The site on this HMA domain-containing protein poses a problem of mixed chemistry. Its helices and loops are crowded with glutamates and an aspartate, yet beside them lie a small hydrophobic patch and a couple of lysines. A binder has to cover the nonpolar surface without burying the neighbouring charges unpaired.

Target sequence: METKELKFKTNINCSGCVSKVKPFLDKLEGLEAWEVDTENPDKVLSVKISQATDEEIIDTIEEVGFEAELIKE

The starting binder is an antibody Fv: VH: QVQLVQSGAEVKKPGSSVKVSCKASGYTDKFTSFSWVRQAPGQGLEYLGYILMLISAANYNEKFKGRVTITADKSTSTAYMELSSLRSEDTAVYYCARSDIHYRSKPSNAVWGQGTMVTVSS VL: DVVMTQSPLSLPVTLGQPASISCRSSQSPLESFGWRRLNWFQQRPGQSPRRLIYKSSKRISGVPDRFSGSGSGTDFTLKISRVEAEDVGVYYCMQRLQGTRTFGQGTKLEIK

A model of the two together, with the target as the first chain:
Amino acid sequence: METKELKFKTNINCSGCVSKVKPFLDKLEGLEAWEVDTENPDKVLSVKISQATDEEIIDTIEEVGFEAELIKE
Amino acid sequence: QVQLVQSGAEVKKPGSSVKVSCKASGYTDKFTSFSWVRQAPGQGLEYLGYILMLISAANYNEKFKGRVTITADKSTSTAYMELSSLRSEDTAVYYCARSDIHYRSKPSNAVWGQGTMVTVSS
Amino acid sequence: DVVMTQSPLSLPVTLGQPASISCRSSQSPLESFGWRRLNWFQQRPGQSPRRLIYKSSKRISGVPDRFSGSGSGTDFTLKISRVEAEDVGVYYCMQRLQGTRTFGQGTKLEIK
Repeated sequence: METKELKFKTNINCSGCVSKVKPFLDKLEGLEAWEVDTENPDKVLSVKISQATDEEIIDTIEEVGFEAELIKE
Repeated sequence: QVQLVQSGAEVKKPGSSVKVSCKASGYTDKFTSFSWVRQAPGQGLEYLGYILMLISAANYNEKFKGRVTITADKSTSTAYMELSSLRSEDTAVYYCARSDIHYRSKPSNAVWGQGTMVTVSS
Repeated sequence: DVVMTQSPLSLPVTLGQPASISCRSSQSPLESFGWRRLNWFQQRPGQSPRRLIYKSSKRISGVPDRFSGSGSGTDFTLKISRVEAEDVGVYYCMQRLQGTRTFGQGTKLEIK
């Protein structure tokens, strides 16, 4: 399975906030793994994707009530 | 095709509560949210909050936090908005609107209910 | 508190002429996301609102191409290239921020 990694700046700043996004991210097809570093000043969301897109991840985060911006290399 | 049907008009006294329902009559995707917006007579649109159907979690406009409660019943595809401690300023048409995000990160055309007139008077 | 300020509030236009409506957002904690969260709505007389534009410039399916949106940061514009009779109504910008949404005051478009 081909996968790639993406990182996003977010405002997901607490464990309760992570709990809100978890059910939506866990059910997003083609998102294989994810993690939020809430201790990072940018609250970085790291993802491993196969068929999901950066737009789908951003839209999911925004619908839950948070914000995300793709970190370009 | 999804349609949203709201409960009927209500007349309420100050200090009471009102609960408006919004029933989706078509298929509802797991990434569905229902938003509530009101419009006082001759005024603009004012956002109240929304509920995420998958986890039954609501988010509120801070202006109404403490007075508004948004809930849902997944088995009937129905969202509810309850506004407590009513004042005359709460007289408005209350709309629900549905959004889905599963369309490959493209928003669907939002579907709006017909509106529910709530009148608060002595 | 985010405030969306529209200009003008009343817009009389001659049929077939262009119209332009401005919207300014007071602030966003992640200001680089402003354009993603900006929407335009139309409310025709006696009807529920409908969305015309999302992500600042993208038209909802079925919206005529005479409607266009632009802008970034905190300043956004809706343009109608040639106003038709069916375009009468009130236009609202709306910005989504941290699970809430804020509408502008509305711009009433009328045929003069």

Binder residues are marked HC (heavy chain) or LC (light chain), and numbering runs sequentially along each chain. All structures, and all verdicts on whether binding improves, worsens or holds, come from computation rather than measurement. Each mutant is built on and compared with the best design so far, called the reference.

At the outset, HC Phe31, Leu52, Leu54 and Ile55 gather around target Phe24. LC Arg36, Arg37, Lys55, Arg96 and Arg101, along with HC Arg104, form salt bridges to the acidic surface.

HC A57D, in CDR-H2, is expected to be a stronger binder. The alanine has no lasting contact with the target, whereas the aspartate lies against target Lys20 and forms a salt bridge with it. Elsewhere, LC Gln98 gains a backbone hydrogen bond to target Glu67, HC Ser33 and Tyr50 lose their hydrogen bonds to target Glu63, and LC Arg96 stops packing against target Glu62. The new charge pair plausibly helps outweigh these losses, and this mutant becomes the reference.

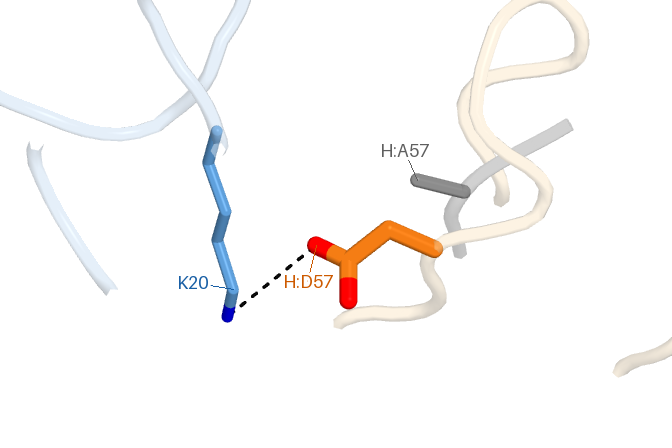
HC A57D beside target Lys20, with the old side chain in gray, the new one in orange and the target residue in blue. Dashes in these pictures mark polar contacts in a single prediction; the description keeps to bonds found in a majority of the models.

LC E31D, in CDR-L1, ranks far lower. The glutamate makes no consistent target contact, yet with aspartate the complex can no longer be modelled reliably. The contacts do not explain this, though holding the charge closer to the backbone might disturb the loop. The glutamate stays.

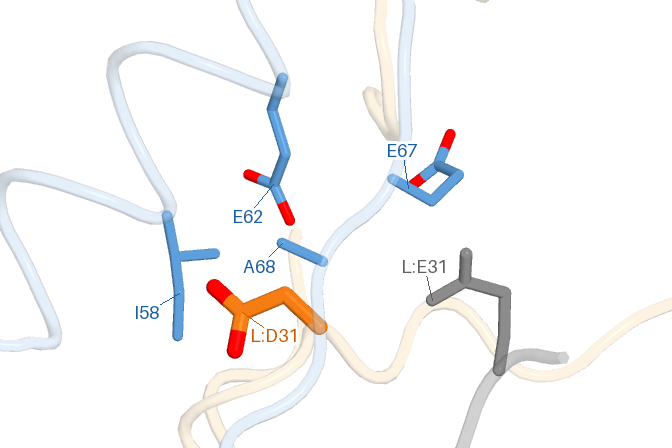
LC E31D laid onto the reference pose, near target Ile58, Glu62, Glu67 and Ala68.

LC S32G, the next position along that loop, is predicted to be harmless. The serine only grazes target Glu69, and glycine gives up that touch, while LC Arg101 gains a salt bridge to target Glu63. The hydroxyl seems dispensable, but the mutation brings no advantage and is not kept.

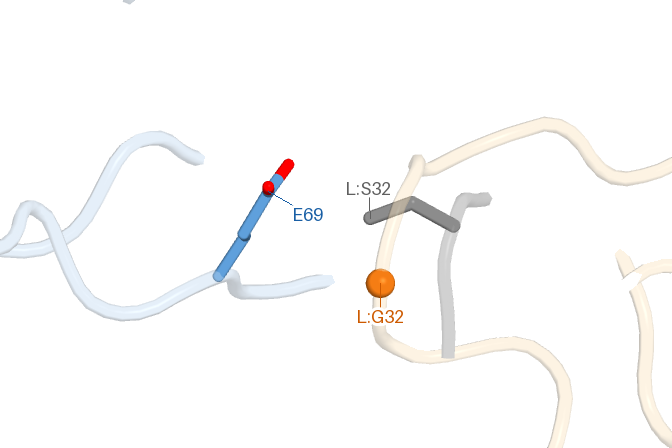
LC S32G with target Glu69.

With HC Y103A, in CDR-H3, the modelled interaction stays about as strong. The tyrosine rests against target Leu28, and alanine has no stable contact. That packing apparently contributes little, and the reference is unchanged.

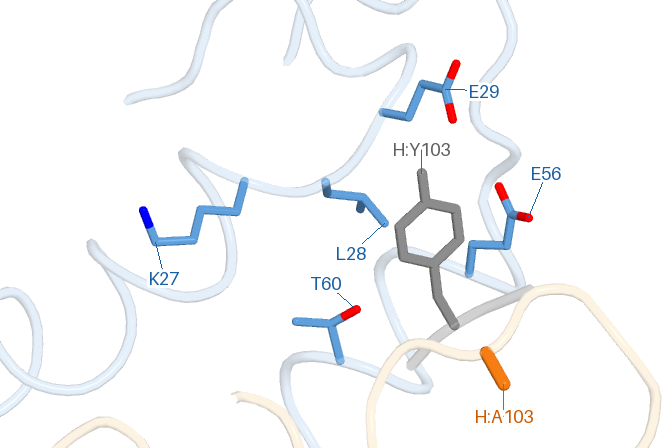
HC Y103A among target Lys27, Leu28, Glu29, Glu56 and Thr60.

HC I55Y, in CDR-H2, comes out behind in the prediction. The isoleucine fits against target Lys20, Pro23 and Phe24, while the tyrosine mutant has no dependable placement on the target. A long ring with a polar tip may fit poorly where a compact aliphatic group sits well. Isoleucine is retained.

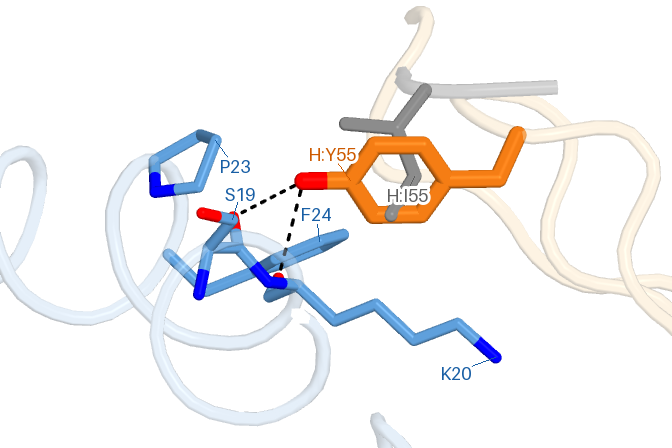
HC I55Y with target Ser19, Lys20, Pro23 and Phe24.

LC R101Y, in CDR-L3, ranks level with the reference. Although the arginine pairs with target Glu63 in the starting design, it has no persistent contact in the reference, and neither does the tyrosine. Nearby, LC Leu97 gains packing against target Glu67. This positive charge appears optional, but the mutation is not adopted.

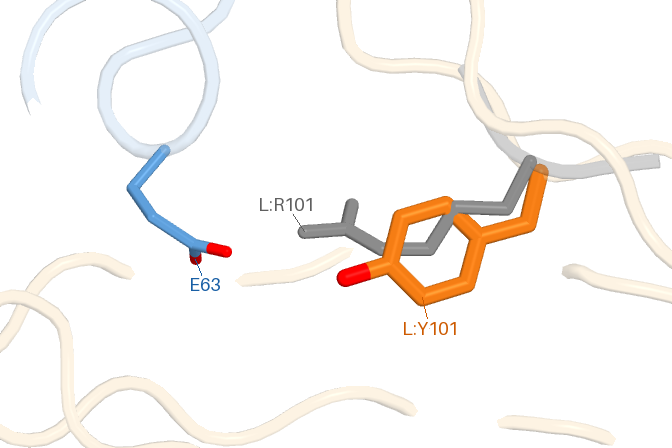
LC R101Y and target Glu63.

HC Y50F, in CDR-H2, makes little difference to predicted binding. Removing the hydroxyl removes a hydrogen bond to the backbone of target Val64, leaving a ring that just brushes target Glu63, Val64 and Gly65. HC Tyr103 meanwhile picks up contact with target Thr60. Either the bond is worth little or the new packing offsets it, and the tyrosine stays.

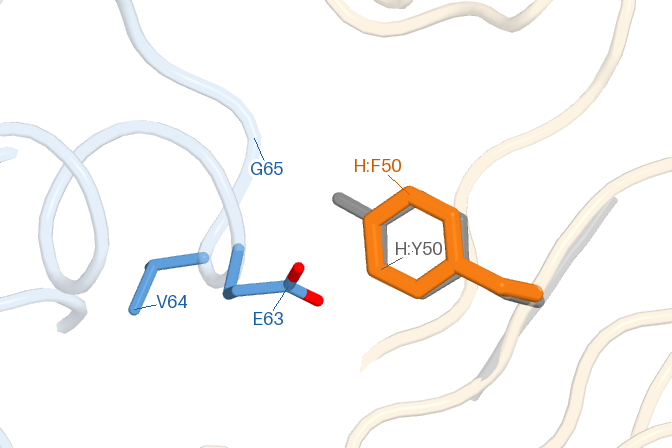
HC Y50F next to target Glu63, Val64 and Gly65.

LC L97Y, in CDR-L3, is expected to bind about as well as the reference. The leucine skims target Glu67, and the larger tyrosine packs against it more fully. Extra contact with a flexible, charged side chain seems to earn little here, so the reference stands.

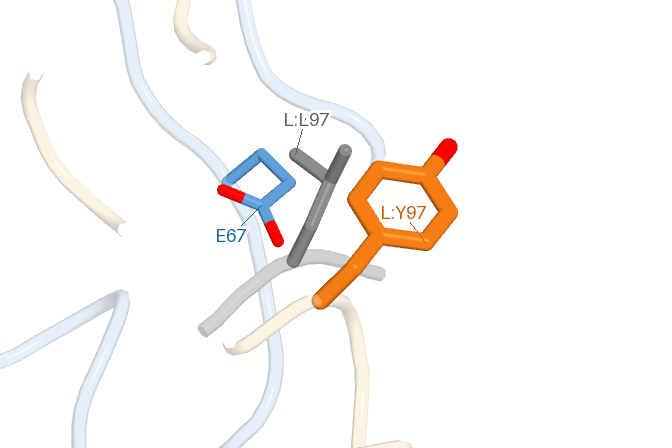
LC L97Y with target Glu67.

HC S99T in CDR-H3 and LC R96K in CDR-L3 are together predicted to be harmless. The threonine lightly touches target Glu63, where the serine has no regular contact, and the lysine forms a salt bridge with target Glu63 in place of the arginine's with Glu62. HC Ser33 regains its hydrogen bond to target Glu63, but LC Arg37 loses a salt bridge to target Glu62 and LC Gln98 its bond to target Glu67. This looks like an even trade of polar contacts, and neither mutation is carried forward.

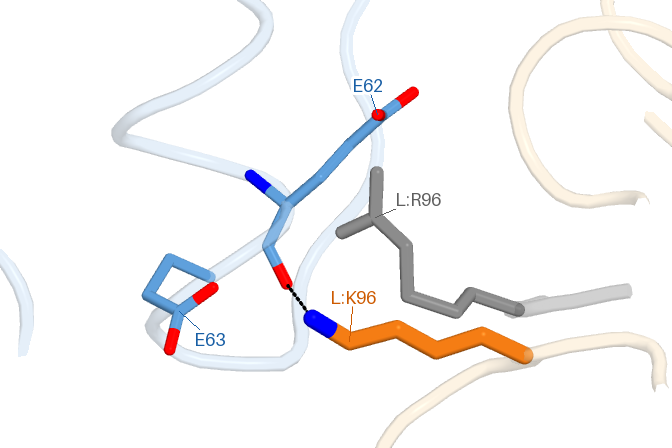
LC R96K with target Glu62 and Glu63.

When HC Y103G is combined with LC E31D, the modelled interaction gets weaker. In the reference the tyrosine contacts target Leu28 and the glutamate has no firm partner, but the mutant's pose is too uncertain to read. LC E31D is the likelier cause, since it ranks far lower alone, although the glycine's own effect is not isolated. Both are dropped.

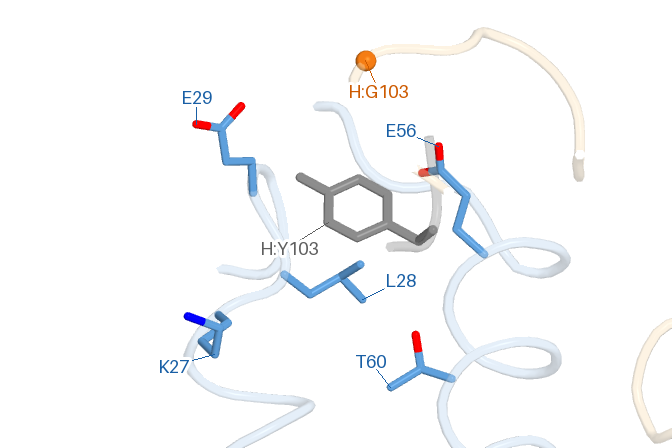
HC Y103G laid onto the reference pose, near target Lys27, Leu28, Glu29, Glu56 and Thr60.

The pair HC L52M and HC Y103I is predicted to be harmful. In CDR-H2, methionine meets target Phe24 and Val64 just as leucine does, and in CDR-H3, isoleucine takes over the tyrosine's contact with target Leu28. The unchanged partners leave the result unexplained. Methionine's flexibility or isoleucine's branching near the backbone could carry a cost, but the two cannot be separated, and neither is kept.

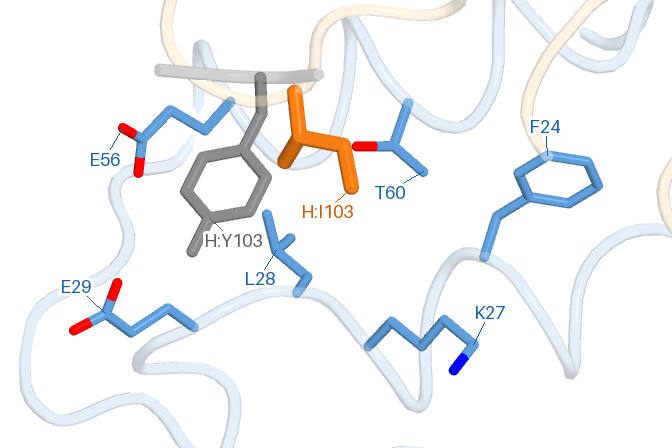
HC Y103I with target Phe24, Lys27, Leu28, Glu29, Glu56 and Thr60.

HC Y103N comes out even in the prediction. The ring's packing against target Leu28 gives way to glancing contacts with target Leu28, Glu29 and Glu56. As with alanine, this suggests that the position does not need an aromatic group in this reference, which remains as it is.

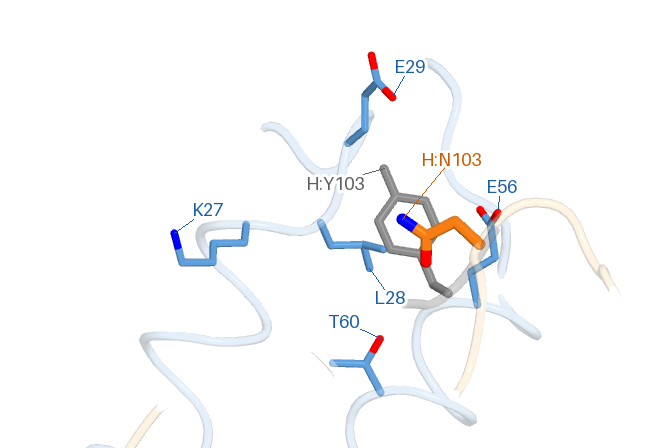
HC Y103N near target Lys27, Leu28, Glu29, Glu56 and Thr60.

The mutant carrying HC F31Y in CDR-H1 and LC R101W in CDR-L3 ranks higher. The phenylalanine, which meets target Phe24 in the starting design, has no sustained contact in the reference, whereas the tyrosine lies against target Phe24 and Lys27. A ring with a polar tip could suit this border between an aromatic residue and a lysine. Neither arginine nor tryptophan at LC 101 engages the target steadily, but an indirect effect is possible, so the credit belongs to the pair. Both enter the reference.

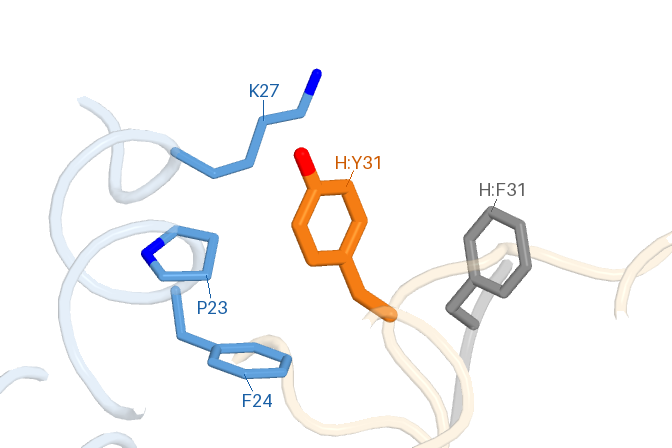
HC F31Y with target Pro23, Phe24 and Lys27.

With HC H102L and HC S105Y, both in CDR-H3, the modelled interaction gets stronger. The histidine contacts target Lys27, and the leucine keeps that contact while also reaching target Phe24. HC 105 has no settled contact as either serine or tyrosine, and HC Tyr103 loses its packing against target Leu28. Better nonpolar coverage of the patch is a reasonable explanation, though neither mutation is tested alone. Both are carried forward.

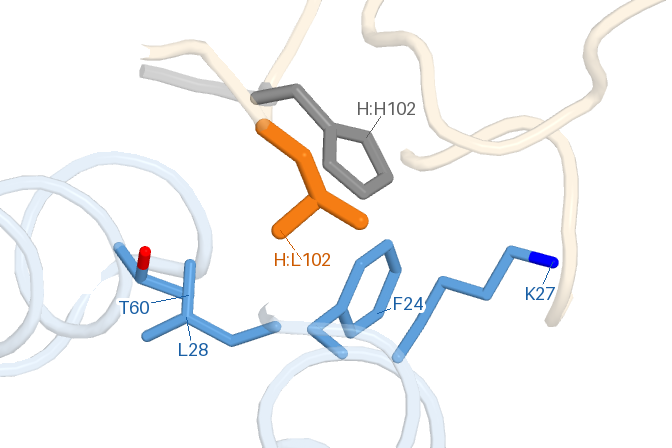
HC H102L beside target Phe24, Lys27, Leu28 and Thr60.

HC A110I, near the base of CDR-H3, is predicted to be helpful. Neither side chain holds a contact with the target, and the only gain at the interface is LC Leu97 packing against target Glu67. That contact also appears with LC R101Y without benefit, so it is a weak explanation. The larger side chain may instead support the loop from within the Fv. The mutation is kept.

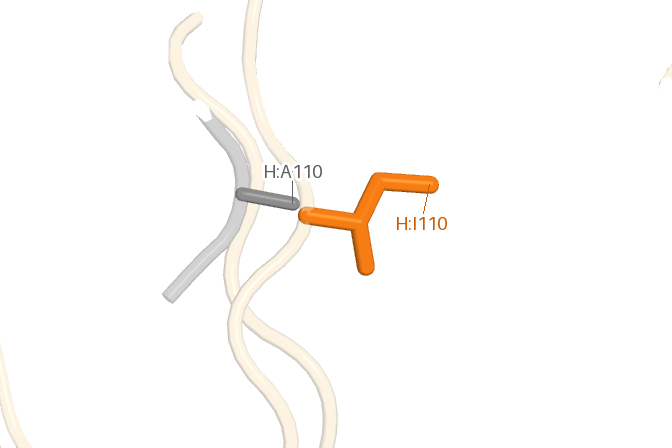
HC A110I, with no target residue close enough to be drawn.

The best design overall combines HC F31Y, A57D, H102L, S105Y and A110I with LC R101W. It ranks far higher than the starting design, and its interface is predicted with confidence.

Final sequence: VH: QVQLVQSGAEVKKPGSSVKVSCKASGYTDKYTSFSWVRQAPGQGLEYLGYILMLISDANYNEKFKGRVTITADKSTSTAYMELSSLRSEDTAVYYCARSDILYRYKPSNIVWGQGTMVTVSS VL: DVVMTQSPLSLPVTLGQPASISCRSSQSPLESFGWRRLNWFQQRPGQSPRRLIYKSSKRISGVPDRFSGSGSGTDFTLKISRVEAEDVGVYYCMQRLQGTWTFGQGTKLEIK

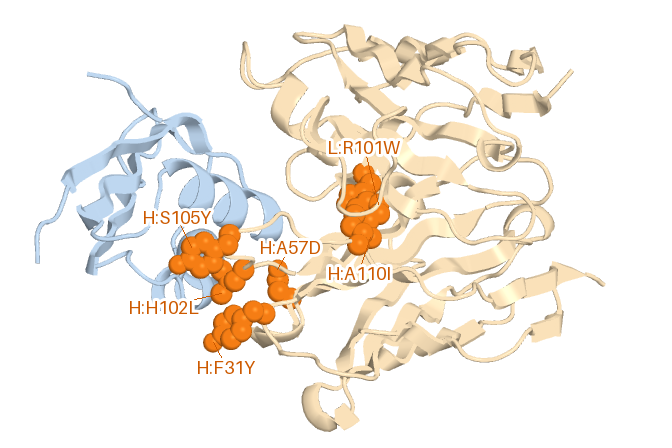
The whole final complex, with the target in pale blue, the binder in pale orange and side chains that differ from the start as orange spheres.

The predictions favor a binder that surrounds target Phe24 and its neighbours with nonpolar side chains. In the final model these are the ring of HC Tyr31 and the aliphatic HC Leu52, Leu54, Ile55, Ile101 and Leu102. At the edge of the patch, an acidic residue at HC 57 is favored as a partner for target Lys20.

Across the acidic surface, the favored design uses long, basic side chains. HC Arg104 pairs with target Glu29 and Glu56, LC Arg36 with target Glu55, Asp59 and Glu62, and LC Lys55 with target Glu55 and Asp59. LC Arg37 and Arg96 meet target Glu67 and Glu63 respectively. Most of these positions are never mutated, so their importance is inferred from the model. Away from the interface, isoleucine is preferred to alanine at HC 110.

The predictions argue against tyrosine at HC 55, aspartate at LC 31, and HC Met52 combined with HC Ile103. They give little reward for the single changes tried at HC 50, HC 103, LC 32 and LC 97, so adding or removing a contact is not in itself a sign that predicted binding will change.